# Mutating a minibinder against a WYL domain-containing protein

The target, a WYL domain-containing protein from Prochlorothrix hollandica: MDTLEVELLLQGSLAFRYRSKGNQDLSVVWDEHQPIKRVIRRTHSLFWLFREVRAYGLDCYIGGPSLVRDRFVAETRSLLAQYESTEVEI

The starting binder, 78 residues long: SDEKIERMKEFLRAMIREAERLLEGKERGEDEEELRRELQAAANAIDNKIHKNLSDEEADYVDPLILQFVAIVIRFFQ

The two are predicted to dock like this:
């Protein structure tokens, strides 16, 4: 069973409102020196992870692995490009 | 309930006042490590109270106060 550990960095009110996802969240702790909450998430599905990250908006940053963050960026750019490349008159 | 939300707001305002005192102490050159620990304790207290007492929907009503506290924390760590 393939799983991946992903770091999520939470800020804003999300850092105070985030509820642990139980066994999936291996660690949920405040950073010692930054106003962020650090979550270590064990996931087997980047699809479901990215759905959650998108729901948090700008208050959640994928800290690593860099391959995961880069894929999230690429998928987000593809989504944006879909809408920007279409000339739609209202 | 309205009473629970108002008690939470009063608690958050007290924590905001504490955070402001700690930031002022840092700006005056007081022991920064001790002030940081007190600020972290305030953040932990807020975190615990929210999780023990409020649903996500109820927490929406106190978001502005949470964000005020966050703004002070950001300034403390600059």
């Amino acid at each position: 069973m393939d799983t991946l550990e992903v770091e999520l960095l939470l800020q804003g009110s999300l850092a105070f409102r985030y509820r642990s996802k139980g066994n999936q969240d291996l660690s949920v702790v405040w950073d010692e020196h930054q106003p962020i909450k650090r979550v270590i998430r064990r996931t087997h599905s980047l699809f479901w992870l990215f759905r959650e990250v998108r729901a948090y908006g700008l208050d959640c940053y994928i800290g690593g692995p860099s391959l995961v963050r880069d894929r999230f960026v690429a998928e987000t750019r593809s989504l944006l490009a879909q809408y920007e490349s279409t000339e739609v008159e209202i | 309930s309205d009473e629970k939300i108002e008690r939470m707001k009063e608690f958050l305002r007290a924590m905001i006042r504490e955070a402001e005192r700690l930031l002022e102490g840092k700006e005056r050159g007081e022991d920064e490590e001790e002030l940081r620990r007190e600020l972290q304790a305030a953040a932990n207290a807020i975190d615990n109270k929210i999780h023990k007492n409020l649903s996500d929907e109820e927490a929406d009503y106190v978001d502005p106060l949470i964000l005020q506290f966050v703004a002070i924390v950001i300034r403390f760590f600059q």

The site combines a helical stretch of the target (S13, F16, R17), strand residues such as W30 and K37, and loops carrying Y18, R19 and H33 to P35. The binder meets it with helices 2 and 3 and the loop between them. All structures and binding effects here are computational predictions, with no experiment behind them.

Each variant is built on, and compared with, the best design so far, called the incumbent. Residues mentioned with numbers of 39 or higher belong to the binder, and lower ones to the target.

## Around target F16 and R17

Is the A43N variant a predicted upgrade or downgrade for binding? A large downgrade. A43, in helix 2, rests against target F16, and with asparagine there the complex cannot be modelled reliably. A larger, polar side chain may be awkward beside that ring, at least in this starting sequence.

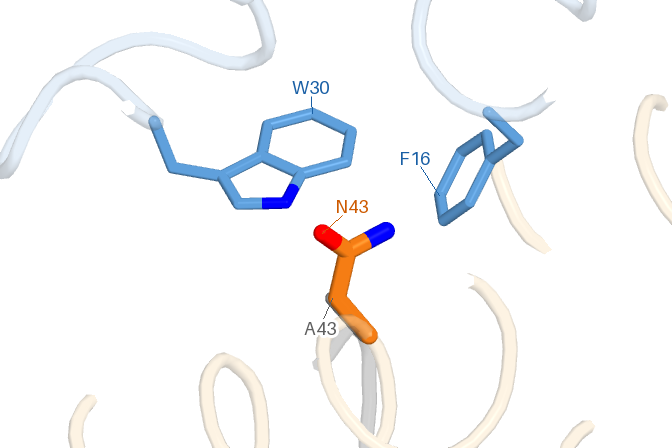
A43N by target F16 and W30, laid onto the earlier design's pose, with the old side chain gray, the new one orange and target residues blue. Throughout, dashed lines are the polar contacts of just the one model drawn; a bond that most other predictions lack is treated as absent in the text.

Is D63E expected to favour binding or disfavour it? It favours it, and becomes the incumbent. D63, in helix 3, forms a salt bridge with target R17. Glutamate keeps the bridge and adds a hydrogen bond to target S13, although L67 loses touch with G12. The extra methylene probably lets one acid reach both partners.

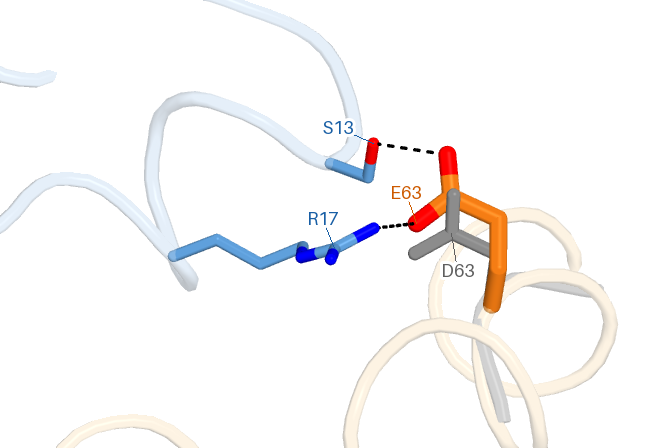
D63E with target S13 and R17.

Could D60Q give the binder a tighter predicted hold? No, a far looser one. D60, a helical turn from E63, also forms a salt bridge with target R17, and the glutamine variant finds no dependable placement. An amide can hydrogen-bond but has no charge, which suggests that R17 needs this second acid.

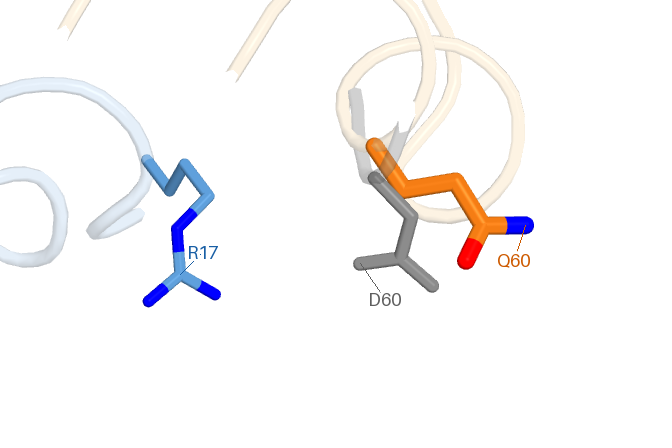
D60Q with target R17.

What is the predicted binding consequence of A43N with F69Y? Improvement. N43 touches target W30 as well as F16, while Y69 in helix 3 keeps an aromatic ring against F16. Both mutations are carried forward. A43N fares badly alone, but D63E and F69Y are now both present, so the reversal cannot be assigned to either.

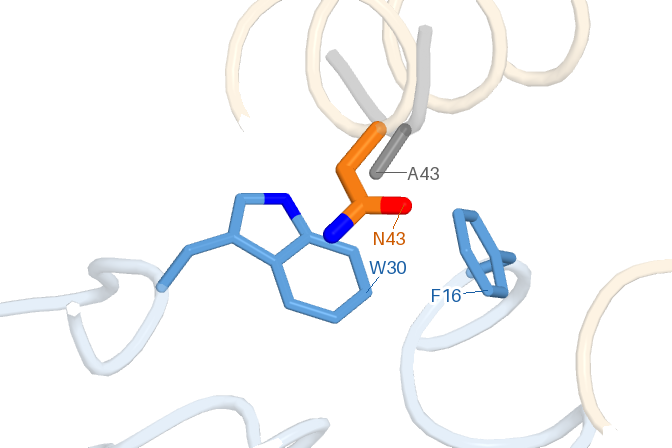
A43N with target F16 and W30.

Does L54W with I66Y do anything to predicted binding? Yes, it weakens it greatly. Loop residue L54 hydrogen-bonds to target R19 through its backbone, and I66 in helix 3 nestles among S13, F16 and R17. The variant yields no trustworthy complex. Either large ring could crowd its surroundings.

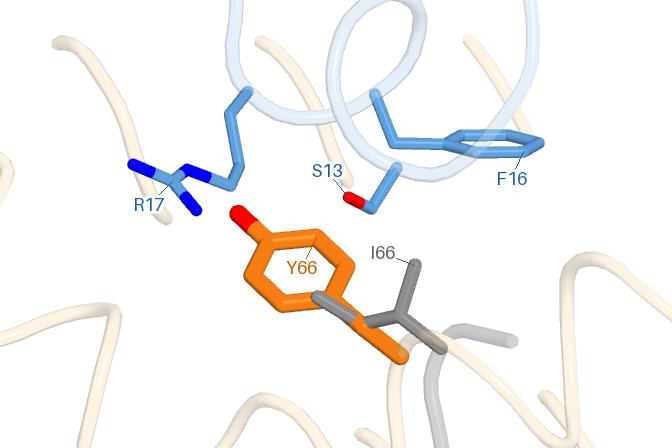
I66Y with target S13, F16 and R17.

## Along helices 2 and 3

Is the variant with N44W, D47A and H51N an upgrade or a downgrade in the prediction? An upgrade, and all three enter the incumbent. In helix 2, N44 only grazes target W30, whereas tryptophan lies against V29 and W30. A47 gives up aspartate's hydrogen bond to W30 and salt bridge with K37, and touches F16 instead. N51 retains histidine's hydrogen bond to the Y18 backbone, adds one to the R17 backbone, and bonds to R19 through its own main chain. More nonpolar contact and backbone bonding plausibly outweigh the lost charge pair, though the credit cannot be divided.

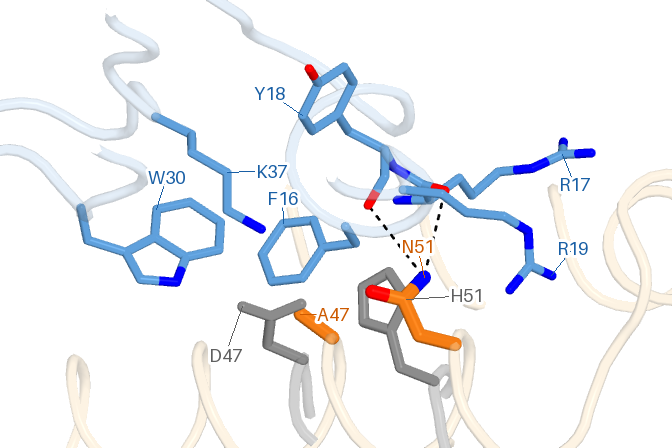
H51N and D47A with target F16, R17, Y18, R19, W30 and K37.

Should I50Y with E63M favour or disfavour modelled binding? It strongly disfavours it. I50, in helix 2, leans on target R17, while E63 bonds to R17 and S13. The variant has no reliable bound arrangement. Methionine cannot replace the acid's charge, and tyrosine may be too bulky beside the arginine.

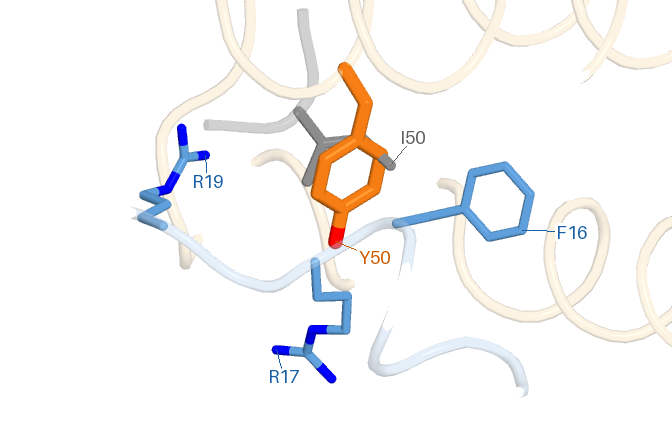
I50Y with target F16, R17 and R19.

Could D60E with E63M tighten the computed hold? No, it loosens it greatly. E60 preserves the salt bridge to target R17, but M63 merely touches S13 and R17, forfeiting both polar bonds. D56 and I66 also lose their links to R17. Both variants containing E63M fall sharply, which points to the missing acid, although that mutation is never tested alone.

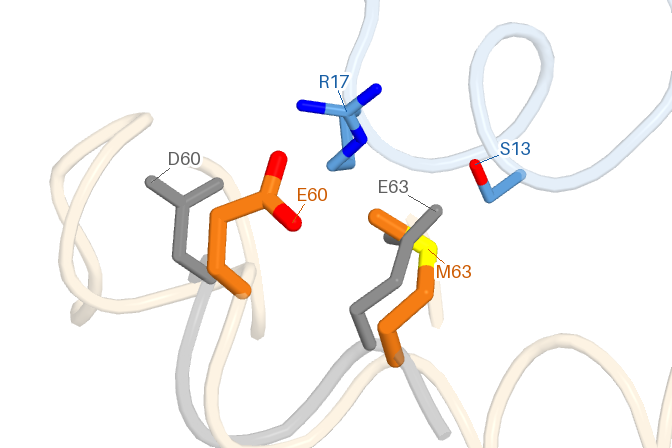
E63M and D60E with target S13 and R17.

Which word describes the predicted effect on binding of A47L, S55E and L67R together? Decline. L47 reaches target W30 as well as F16, loop position 55 still only brushes R19, and R67 in helix 3 largely gives up leucine's contact with S13. W44 loses target V29, and N51 its bond to the R17 backbone. The larger residue at 47 may displace its neighbours, but the other mutations could contribute.

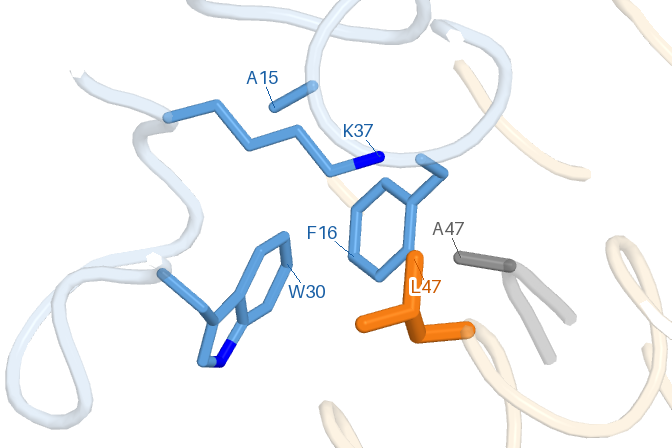
A47L with target A15, F16, W30 and K37.

Is A47M with D60W expected to affect binding at all? Yes, it weakens it severely. M47 touches target F16 just as alanine does. W60 lies against R17 but cannot form a salt bridge, and N51, D56 and I66 all lose interactions with that arginine. As with D60Q, the lost charge is a likely cause.

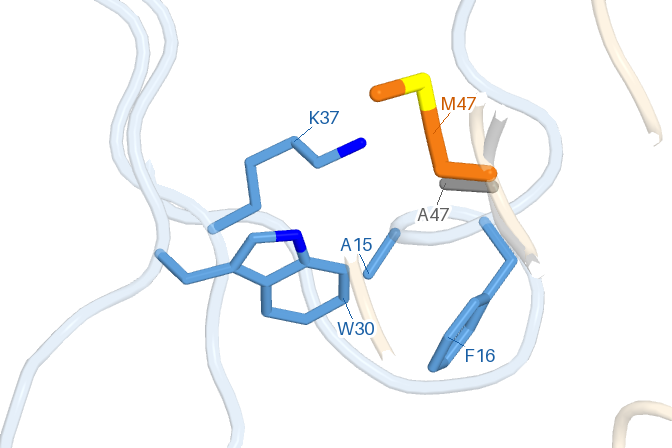
A47M with target A15, F16, W30 and K37.

## The target's strand and loop, V28 to P35

For predicted binding, is W44Q with F77Q an upgrade or a downgrade? A downgrade. Q44 keeps contact with target W30 but not V29. Near the end of helix 3, F77 covers target H33, Q34 and P35, whereas glutamine touches Q34, hydrogen-bonds to the H33 backbone and leaves P35. The new bond apparently does not repay the loss of two aromatic surfaces.

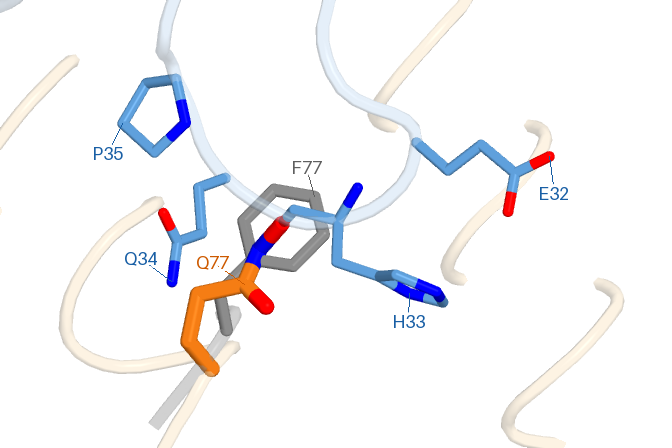
F77Q with target E32, H33, Q34 and P35.

Does the prediction favour L39I with Q40N or disfavour it? It favours the pair for binding, and both helix 2 mutations are kept. Position 39 has no lasting target contact before or after. Q40 hydrogen-bonds to the target D31 backbone, while the shorter N40 only skims W30. Meanwhile W44 gains target V28 and F77 gains E32. The benefit may be indirect, since the mutated residues' own contacts do not explain it.

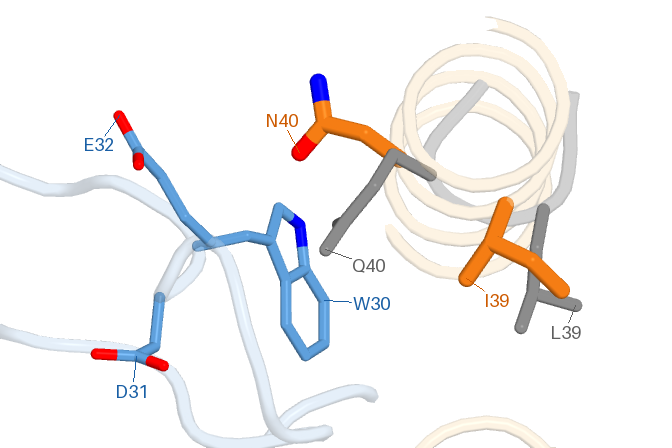
Q40N and L39I with target W30, D31 and E32.

Could W44F give a tighter hold in the model? No, the hold stays similar, and the incumbent keeps W44. Tryptophan spans target V28, V29 and W30, while phenylalanine touches only W30. New hydrogen bonds from the binder to the E32 backbone may offset the smaller footprint.

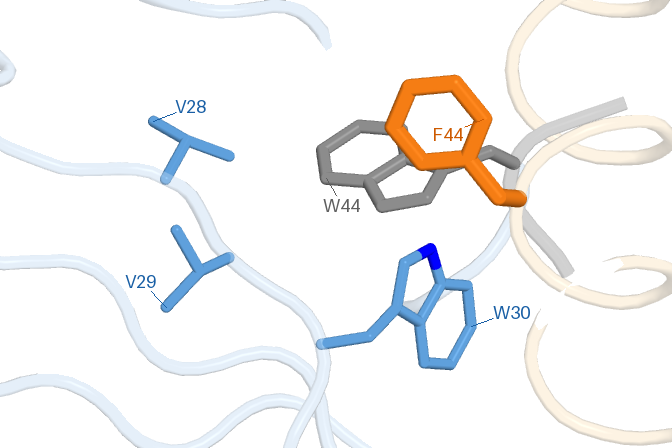
W44F with target V28, V29 and W30.

## The binder's loop and the helices flanking it

What does D60W alone do to predicted binding? Decline. The drop is large: the acid that pairs with target R17 is gone, and the binder's position becomes uncertain. D60W is therefore damaging even without A47M, consistent with a need for negative charge here.

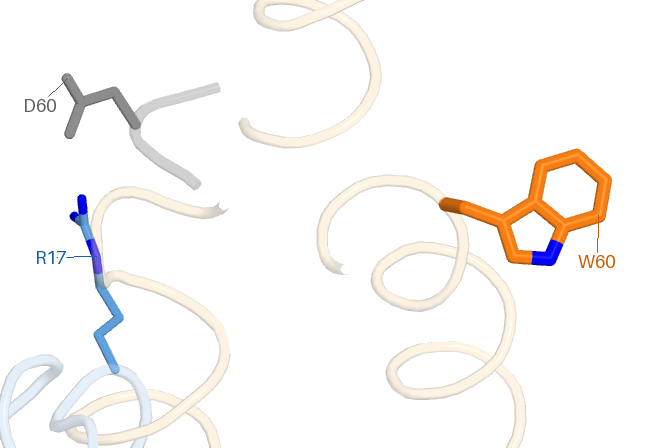
D60W by target R17, laid onto the earlier design's pose.

Does A47W with S55Y change computed binding? Yes, it weakens it. W47 extends beyond target F16 to V28 and K37 and hydrogen-bonds to the Y18 backbone, while Y55, like serine, hardly meets R19. However, W44 loses V28, and I50 and N51 lose their interactions with R17. As with leucine, bulk at 47 may gain contacts at its neighbours' expense.

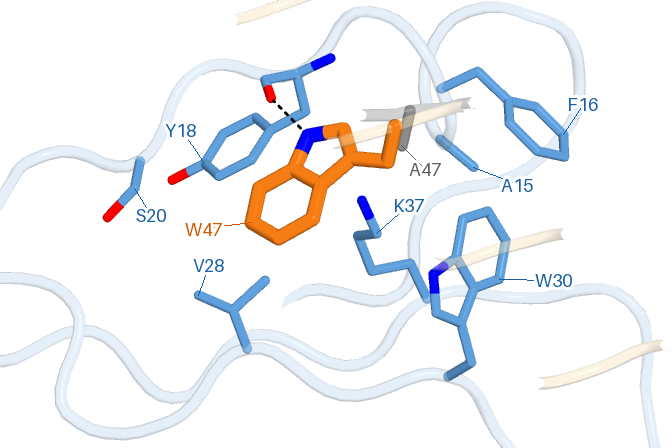
A47W with target A15, F16, Y18, S20, V28, W30 and K37.

Is A59P modelled as an upgrade or a downgrade for binding? A downgrade. Both alanine and proline touch target R17, but I50 and N51 lose their links to it and W44 leaves V28. Proline lacks a backbone NH and restricts the chain, so it may distort the early part of helix 3.

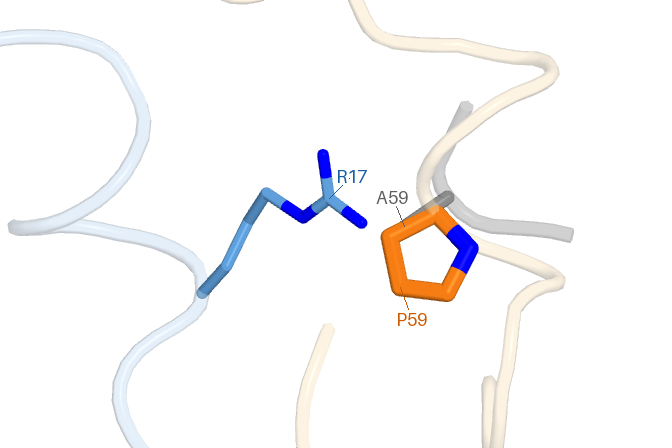
A59P with target R17.

Is L54Y predicted to favour binding or disfavour it? It disfavours it heavily. The backbone hydrogen bond to target R19 survives, yet N51 loses its bond to R17, L67 leaves S13 and W44 leaves V28. Since position 54 binds through its backbone, leucine's side chain probably helps shape the binder's loop, a role that tyrosine, and perhaps tryptophan, fills poorly.

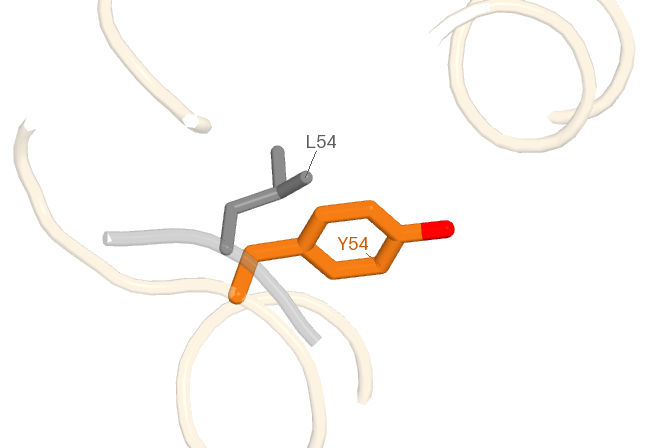
L54Y, with no target residue close enough to be drawn.

## The whole interface

The best design overall carries L39I, Q40N, A43N, N44W, D47A, H51N, D63E and F69Y. It is predicted to bind far better than the start, with a confidently modelled interface.

Its sequence: SDEKIERMKEFLRAMIREAERLLEGKERGEDEEELRREINAANWAIANKINKNLSDEEADYVEPLILQYVAIVIRFFQ

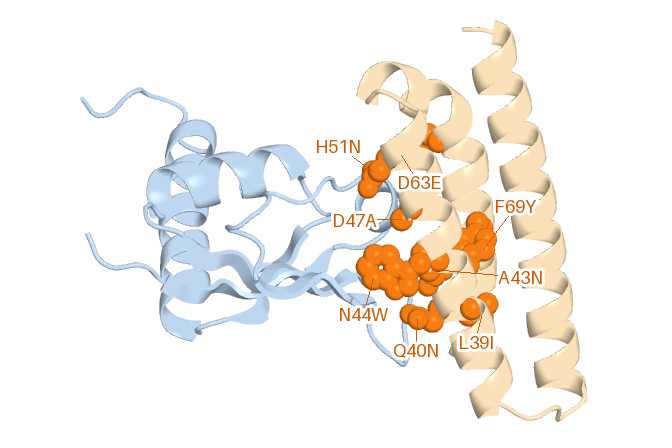
The final complex, with the target pale blue, the binder pale orange and side chains that differ from the start as orange spheres.

What does this target want from a binder? The predictions favour two acids at target R17: D60, and a glutamate at 63 long enough to reach S13 too. I50, A59 and I66 lie against the same arginine. Nearby, N51, L54 and D56 supply backbone-mediated hydrogen bonds to R17 and R19, and D56 adds a salt bridge with R19.

Around target F16, the favoured surface is mostly nonpolar: I46, a small A47, I66, Y69 and V70, with N43 acceptable depending on the surrounding sequence. An aromatic at 44, either tryptophan or phenylalanine, suits target W30. V73, I74 and F77 cover the target's E32 to P35 loop.

The predictions argue against removing the charge at 60, placing proline at 59 or putting tyrosine at 54. Less certainly, because these mutations appear only in combinations, they also disfavour losing the acid at 63, enlarging 47, 50 or 66, and replacing the rings at 44 and 77 with glutamine.